# Shaping a minibinder against an ArsR family regulator

The target is a bacterial ArsR family transcriptional regulator.

Target sequence: MILDGIFGNKTASRVLLHLFHYNEIHSAAIANDYQLATTPIRLQLERFEKAGILVAKNVGRTRVFSFNLKSPFVKPIKAILEIFYNSLTIEEKEKIFSERRRPRQKGKPVYGRT

Starting binder sequence: HPNPHTMNIPQLRVLIRRYERRIAYLSRRLNRVMAALEEEPDGGEERGRKEAELAELMQMIARVLARLAEAQQVLARLEAQ

Predicted complex (target, then binder):
């Protein structure tokens, strides 16, 4: 992916692309989608938080990350991600964003609808 | 700047390679600035300058990426004929 070169590594590009798609996510969900260990994902999320690109909140014992809307970086990062995201076919998006990760429980909303 | 809609397939491939090299150059600079920001204290003037540089680099990358995507779209149309 061209995003890997732009953001310096595959983990970085995956984290940002997933946040763009889902708006809000935790490290275990990303690791599950890519079948990766959670430690590299968590470290990359923390790196972006230190750079001011992401913010985190605690939801129970889990840290949940989102784009830092107060950052001057978020608009240009989203522009990069949007261009790449819109170049993907439906099949390519299905490969990247697993539907199996979403809950199918009654009455619960799923992130990424808006 | 070049107009991909007036180009043939070999010309488009050259243009696409040029944009890819440009993105690679800007990306190396972006990653250096991002690494430097990890070590900067909050609230300093030096951090503010690096944040502005990071935003500018991302904007430059977004512009080149948009031109690359357009050129790739034209190439795909020509190759489908």
């Amino acid at each position: 992916m061209i995003l890997d070169g732009i953001f310096g590594n595959k983990t970085a590009s995956r984290v940002l692309l997933h946040l763009f798609h889902y708006n809000e996510i935790h490290s275990a969900a990303i690791a599950n989608d890519y079948q990766l260990a959670t430690t590299p994902i968590r470290l990359q999320l923390e790196r972006f938080e230190k750079a001011g690109i992401l913010v985190a909140k605690n939801v129970g014992r889990t840290r949940v990350f989102s784009f830092n809307l107060k950052s001057p970086f978020v608009k240009p990062i989203k522009a990069i991600l949007e261009i790449f995201y819109n170049s993907l076919t439906i099949e390519e998006k299905e490969k990247i964003f697993s539907e199996r990760r979403r809950p199918r429980q009654k009455g619960k909303p799923v992130y990424g609808r808006t | 700047h070049p107009n991909p809609h007036t180009m043939n397939i070999p010309q488009l491939r050259v243009l696409i390679r040029r944009y890819e090299r440009r993105i690679a150059y800007l990306s190396r600079r972006l990653n250096r600035v991002m690494a430097a920001l990890e070590e900067e204290p909050d609230g300093g003037e030096e951090r503010g300058r690096k944040e502005a540089e990071l935003a500018e680099l991302m904007q430059m990358i977004a512009r080149v990426l948009a031109r690359l995507a357009e050129a790739q779209q034209v190439l795909a149309r020509l190759e489908a004929q």

All structures and binding changes described here are computed predictions, not experimental observations.

## Contacts along the binder's two helices

What does N31->D + M34->Q do on the binder's first helix? N31 hydrogen bonds to the backbone of target I6, while M34 only grazes target I53.

Prediction: The design ranks far worse than the start, and no reliable pose emerges. Aspartate cannot donate a hydrogen bond as asparagine can, which may matter here, but the more polar residue at 34 could also be responsible.

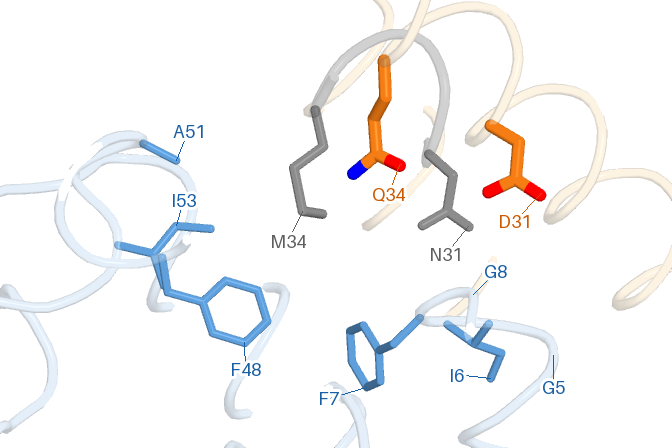
N31->D + M34->Q near target I6, F7 and I53, with old side chains gray, new ones orange and target residues blue. Throughout, dashed lines are the polar contacts of just the one model drawn; only those that persist from model to model count as bonds in the text.

How does N31->Y + A62->K fare? It replaces the same backbone-bonding asparagine, along with a second-helix alanine that lightly touches target A79, I80 and I83.

Prediction: Binding is expected to be much weaker, with the binder's placement uncertain. A bulky ring against the target backbone and a charge beside nonpolar side chains are both plausible causes.

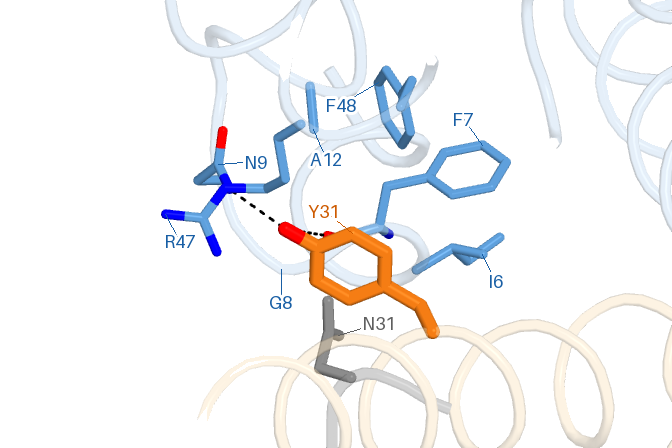
N31->Y is shown with target residues including I6, F7, G8 and R47.

What happens with A66->K, where the binder's alanine just brushes target I83?

Prediction: The ranking hardly moves, so the start remains the running best. Lysine makes the same faint contact, and its flexible chain probably lets the charge stay in water.

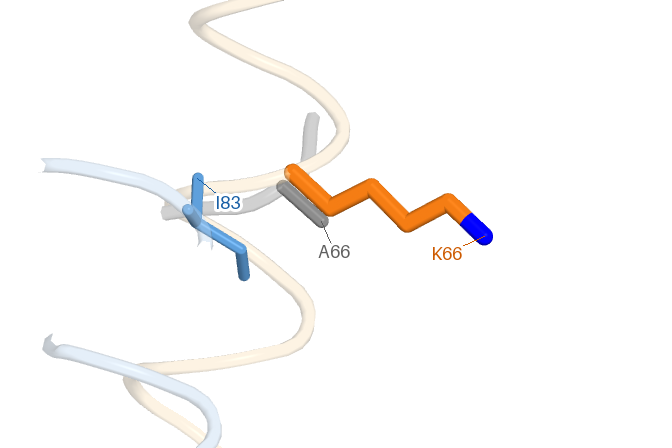
A66->K is shown beside target I83.

What follows from E38->N + E51->W? Binder E38 forms a salt bridge with target R47, and binder E51 rests against target F73.

Prediction: The modelled interaction gets far weaker, leaving no dependable structure to inspect. Asparagine cannot keep the charge pair, and tryptophan may be too large beside F73, but their effects cannot be separated.

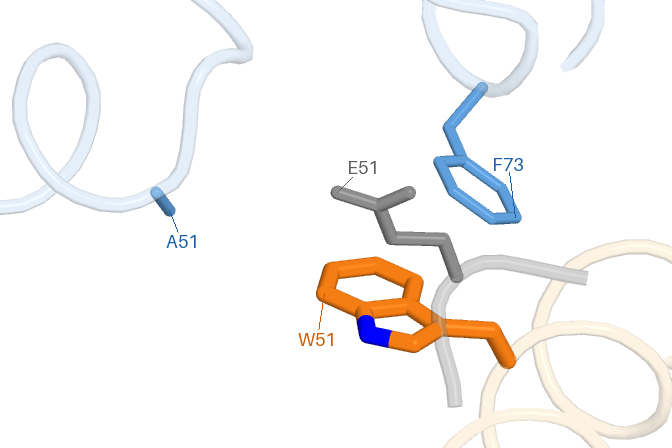
E51->W on the binder is shown with target A51 and F73.

How do the aromatic rings of I23->F + A62->W affect the interface? Binder I23 nestles against target I2 and I6, while A62 skims target A79, I80 and I83.

Prediction: This design ranks far worse and has no convincing bound arrangement. Both sites are nonpolar, so the likelier difficulty is fitting a large, rigid ring into one or both.

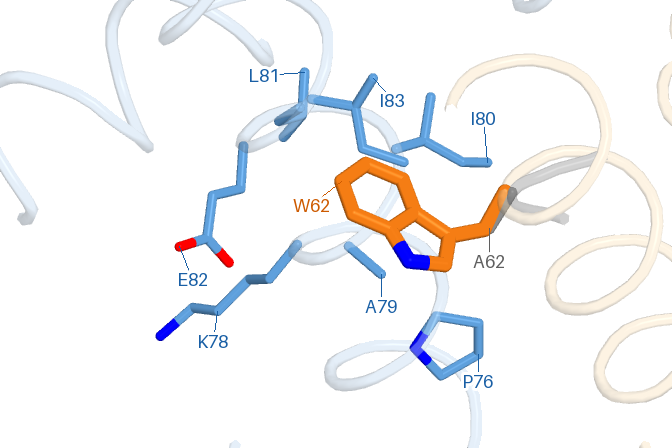
A62->W, laid onto the earlier design's pose, is shown with target residues including A79, I80 and I83.

What does N31->Y do alone, replacing only the side chain that bonds to the backbone of target I6?

Prediction: It is predicted to bind far more weakly, again without a trustworthy pose. The tyrosine is therefore damaging even without lysine at binder position 62. A compact hydrogen bond donor seems to suit this spot, which also fits the result with aspartate.

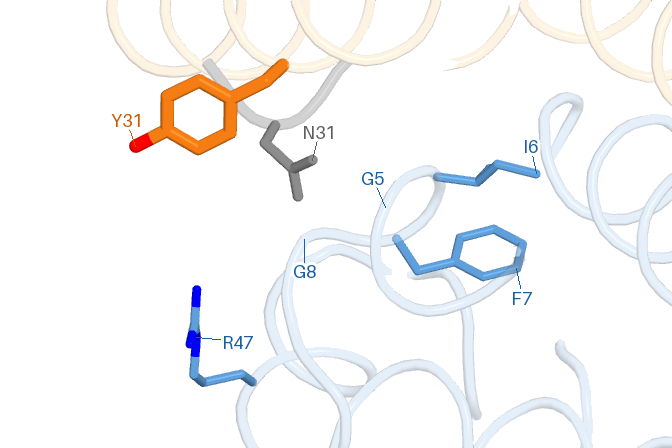
N31->Y is shown with target G5, I6, F7, G8 and R47.

Where does S27->K + Q59->Y rank? Binder S27 lies against target I6, and binder Q59 against target P76.

Prediction: It ranks far worse than the running best, and its contacts cannot be assigned with confidence. Lysine may crowd a space that suits serine, although the tyrosine could contribute just as much.

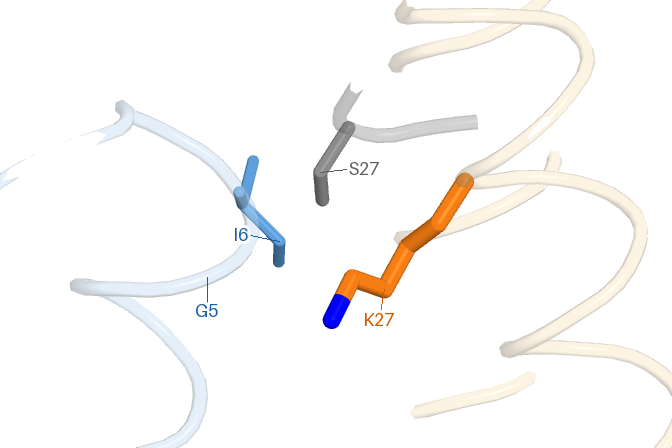
S27->K is shown beside target G5 and I6.

What about I23->F + Q59->R, which changes the binder's contacts with target I2 and I6 on one side and target P76 on the other?

Prediction: The modelled interaction becomes much weaker, with no settled pose. Both designs containing F23 fare badly, which casts suspicion on the ring, but neither tests it alone.

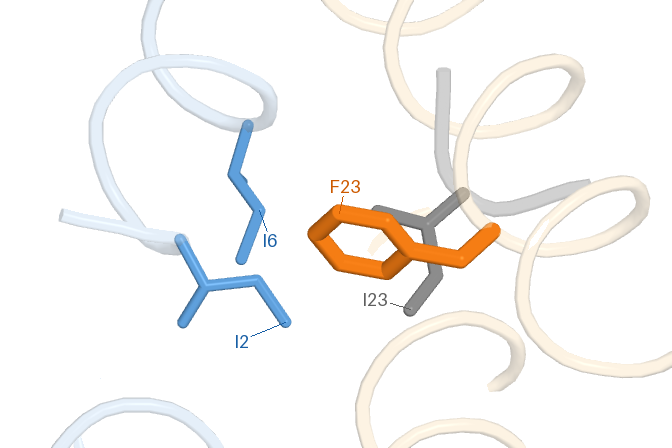
I23->F is shown with target I2 and I6.

How does the complex respond to E38->I + L65->R? Binder E38 pairs with target R47, and L65 sits among target I2, I80 and I83.

Prediction: Much weaker binding is predicted, and the binder cannot be placed reliably. Burying arginine's charge among isoleucines is likely to be costly, though the edit at 38 also removes a salt bridge partner.

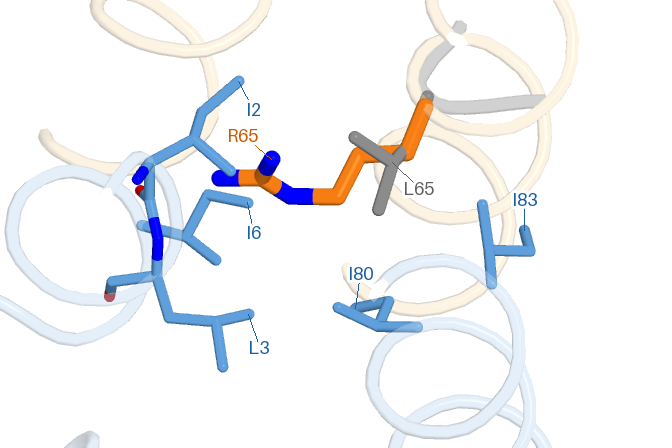
L65->R, overlaid on the earlier design's pose, is shown with target I2, L3, I6, I80 and I83.

## Around target I83

What comes of A66->I, which puts a larger nonpolar group where the binder's alanine only grazes target I83?

Prediction: The design ranks far worse and yields no credible pose. Since lysine is tolerated here, size alone is an unlikely explanation. Isoleucine branches right next to the backbone, which may be awkward at this point on the helix.

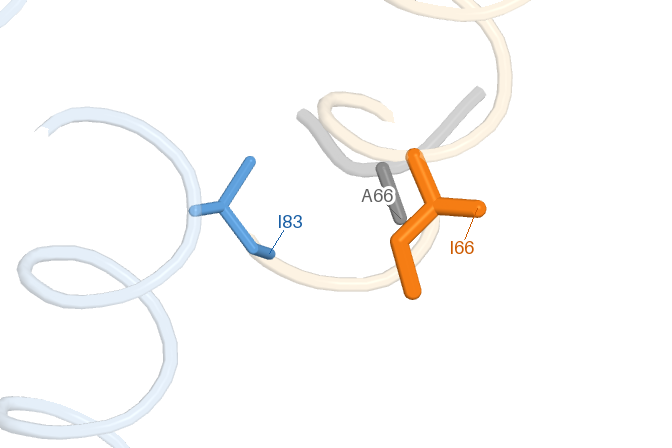
A66->I is shown beside target I83.

What does A69->V do one turn farther along the binder, where another alanine makes slight contact with target I83?

Prediction: It is predicted to bind more tightly and becomes the running best, so V69 is carried forward. Valine packs against both I83 and S87 of the target. Its extra methyl groups probably fill a gap that alanine leaves open.

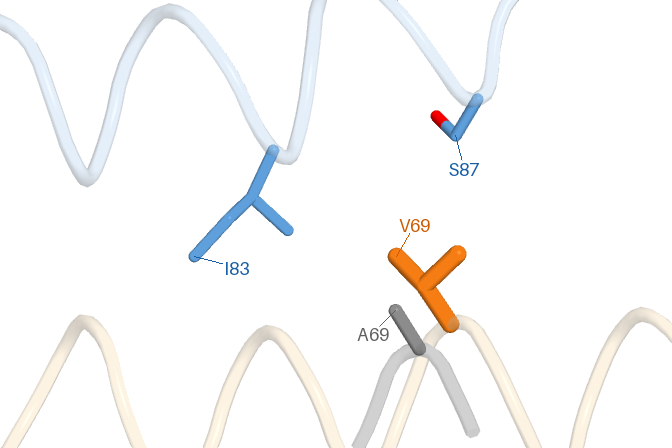
A69->V is shown with target I83 and S87.

How does L65->I compare with this running best? The binder's leucine fits against target I2, I80 and I83, and the edit swaps it for an isomer.

Prediction: The modelled interaction gets far weaker, and the pose is uncertain. With size and nonpolar character preserved, shape is the likely cause. Taken with the arginine design, this suggests a site fitted closely to leucine.

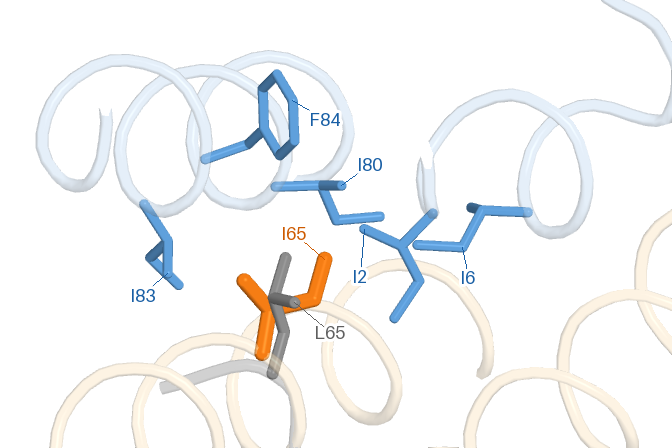
L65->I, placed on the earlier design's pose, is shown with target I2, I6, I80, I83 and F84.

## Near target I6 and F73

What is the effect of S27->W? In the running best, the binder's serine makes only glancing contact with target G5 and I6.

Prediction: This design ranks far worse, with no well-defined complex. As with the lysine tried here, there may be too little room. A light contact does not necessarily mean there is space to fill.

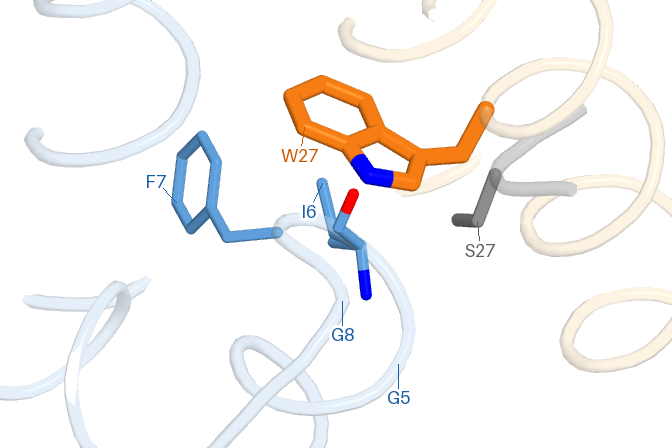
S27->W is shown with target G5, I6, F7 and G8.

How does E39->F + L54->A turn out? Binder E39 has no consistent contact with the target, while L54 leans on target F73.

Prediction: The modelled interaction gets stronger, and both edits join the running best. Binder F39 makes no lasting contact, and A54 still meets F73. Relative to the previous running best, binder M34 and M58 gain packing against F73 too. Meanwhile, binder L30 and Q59 lose their packing against target I6 and P76 respectively, and N31 loses its hydrogen bond to I6.

The smaller alanine may let the binder settle differently around the target's ring, but neither edit is tested alone, so the gain belongs to the pair.

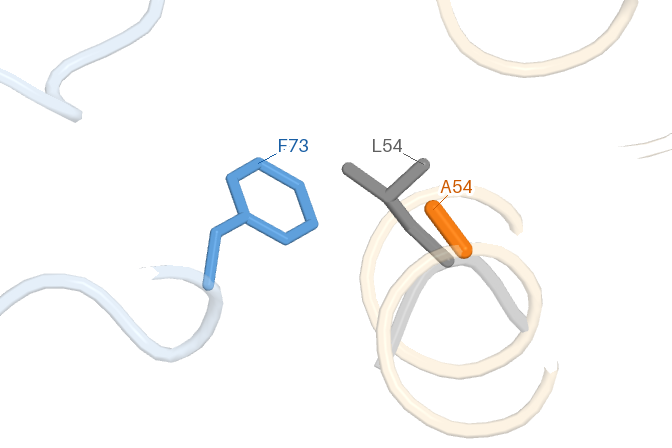
L54->A is shown beside target F73.

## The edge by target I83 and S87

What does A66->W do, now that the binder's alanine sits snugly against target I83?

Prediction: Predicted binding is about the same, and the edit is not kept. Tryptophan also packs against I83, with no new partner. Like lysine, and unlike isoleucine, it is unbranched at its first side-chain carbon, which may explain why it fits.

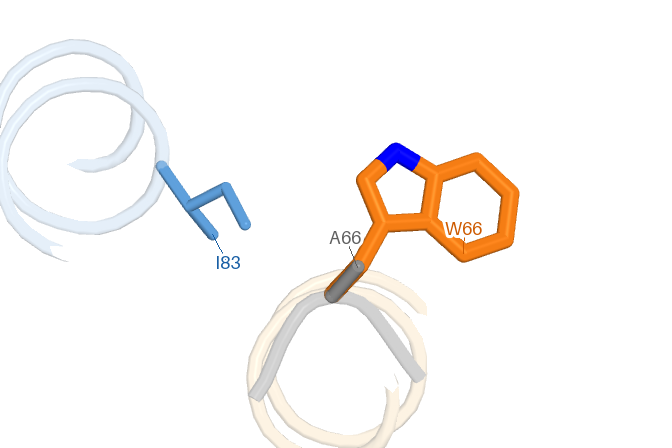
A66->W is shown with target I83.

What happens when Q73->D puts a charge where the binder's glutamine just reaches target S87?

Prediction: The design ranks level with the running best, which stays in place. The shorter aspartate has no regular target contact, suggesting that glutamine's light touch contributes little.

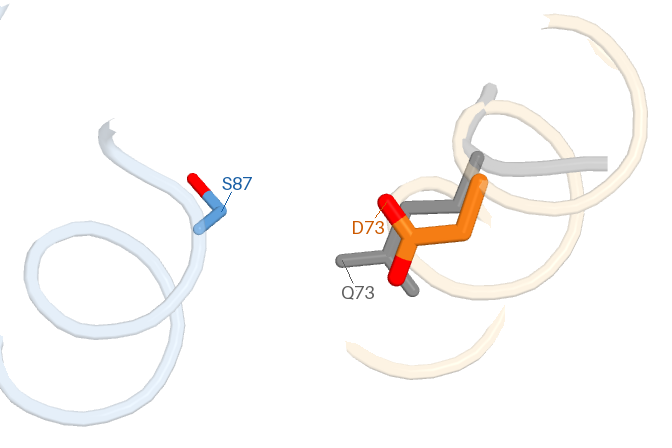
Q73->D on the binder is shown with target S87.

Where does V69->Y + Q73->S land? In the running best, binder V69 rests on target S87, and binder Q73 brushes the same residue.

Prediction: The modelled interaction is essentially unchanged, so neither edit is carried forward. Y69 packs against target I83 and S87, binder A62 gains packing against target A79, and S73 has no persistent partner. There seems to be room for a ring at this edge, but added contacts do not guarantee a better rank.

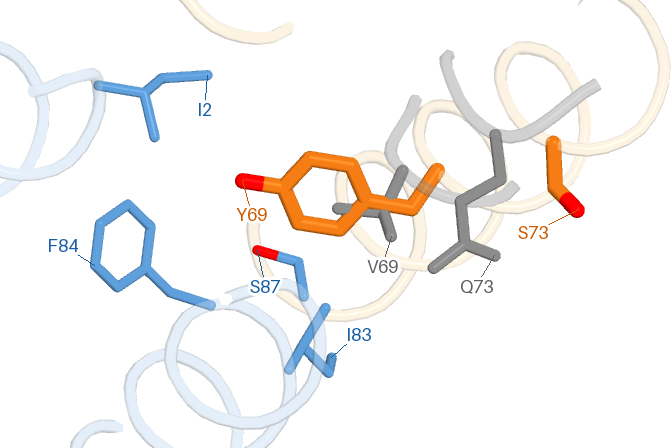
V69->Y + Q73->S is shown with target I2, I83, F84 and S87.

## The first helix beside target R47 and I6

What does E38->D do? It keeps the negative charge but shortens the binder side chain that forms a salt bridge with target R47.

Prediction: The rank stays about the same, and the running best keeps E38. Aspartate no longer holds a steady contact, presumably for lack of reach. The bridge thus appears dispensable here, hinting that the earlier designs edited at 38 suffer from their accompanying edits or from losing the charge altogether.

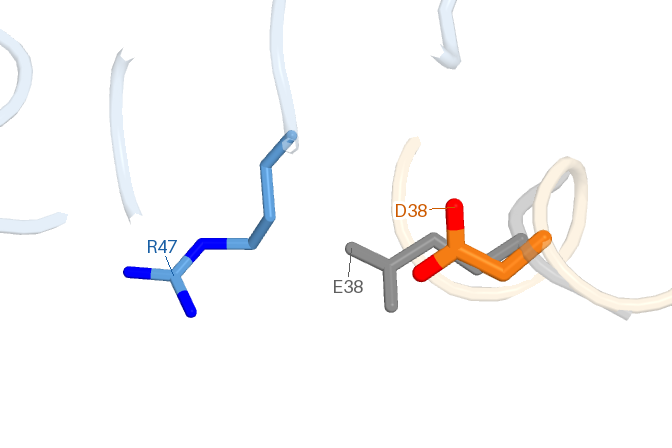
E38->D is shown beside target R47.

How does L30->S fare, placing a small polar residue where the binder's leucine now only skims target I6?

Prediction: Expected binding shows no clear change, and the edit is not retained. Serine keeps a faint contact with I6. Binder S27, M34 and L37 gain packing against target I6, I53 and A51 respectively, while binder M58 and A66 lose theirs against target F73 and I83. These shifts may roughly cancel.

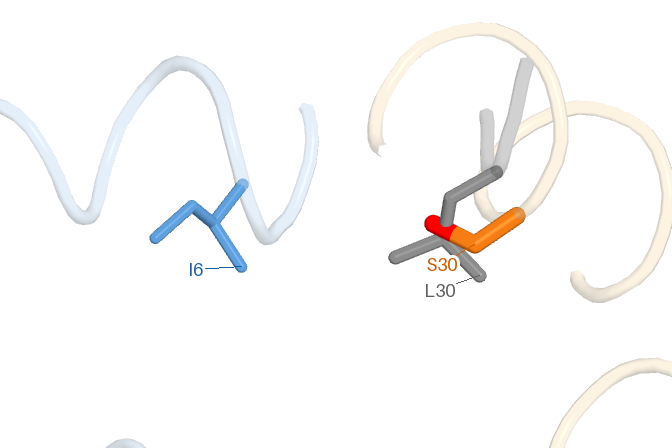
L30->S is shown beside target I6.

## The interface as a whole

The best design overall carries E39->F + L54->A + A69->V. It ranks far better than the start, and its interface is predicted with confidence.

Its sequence: HPNPHTMNIPQLRVLIRRYERRIAYLSRRLNRVMAALEFEPDGGEERGRKEAEAAELMQMIARVLARLVEAQQVLARLEAQ

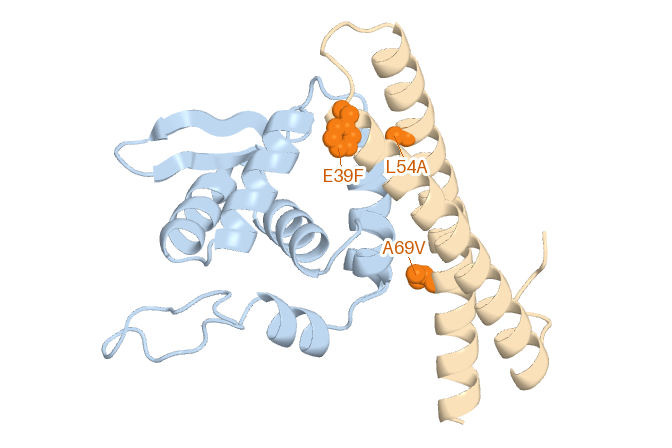
The whole final complex is shown with the target pale blue, the binder pale orange and side chains that differ from the start as orange spheres.

The predictions favor a closely fitted, mostly nonpolar binder face. Binder I23, I61 and L65 together cover target I2, I6, I80 and I83. Binder M58 spans target F73, P76, I77 and I80, while binder M34, E51 and A54 also gather around F73. The small residue at 54 is favored in combination with F39. At the edge, valine is preferred to alanine at binder position 69, where it meets target S87.

Among polar contacts, the predictions favor keeping binder N31, which in the best design hydrogen bonds to the backbone of target G5. The salt bridge from binder E38 to target R47 seems less important, and binder positions 30 and 73 accept small polar residues.

On the binder, the clearest things to avoid are tryptophan at 27, tyrosine at 31, and isoleucine at 65 or 66. Paired edits also caution, less conclusively, against large rings at 23, 51 or 62, a negative charge at 31, and positive charges at 27, 62 or 65. Above all, the predictions favor aliphatic side chains whose shapes match the target's isoleucines, with compact residues where the binder runs close to the target backbone.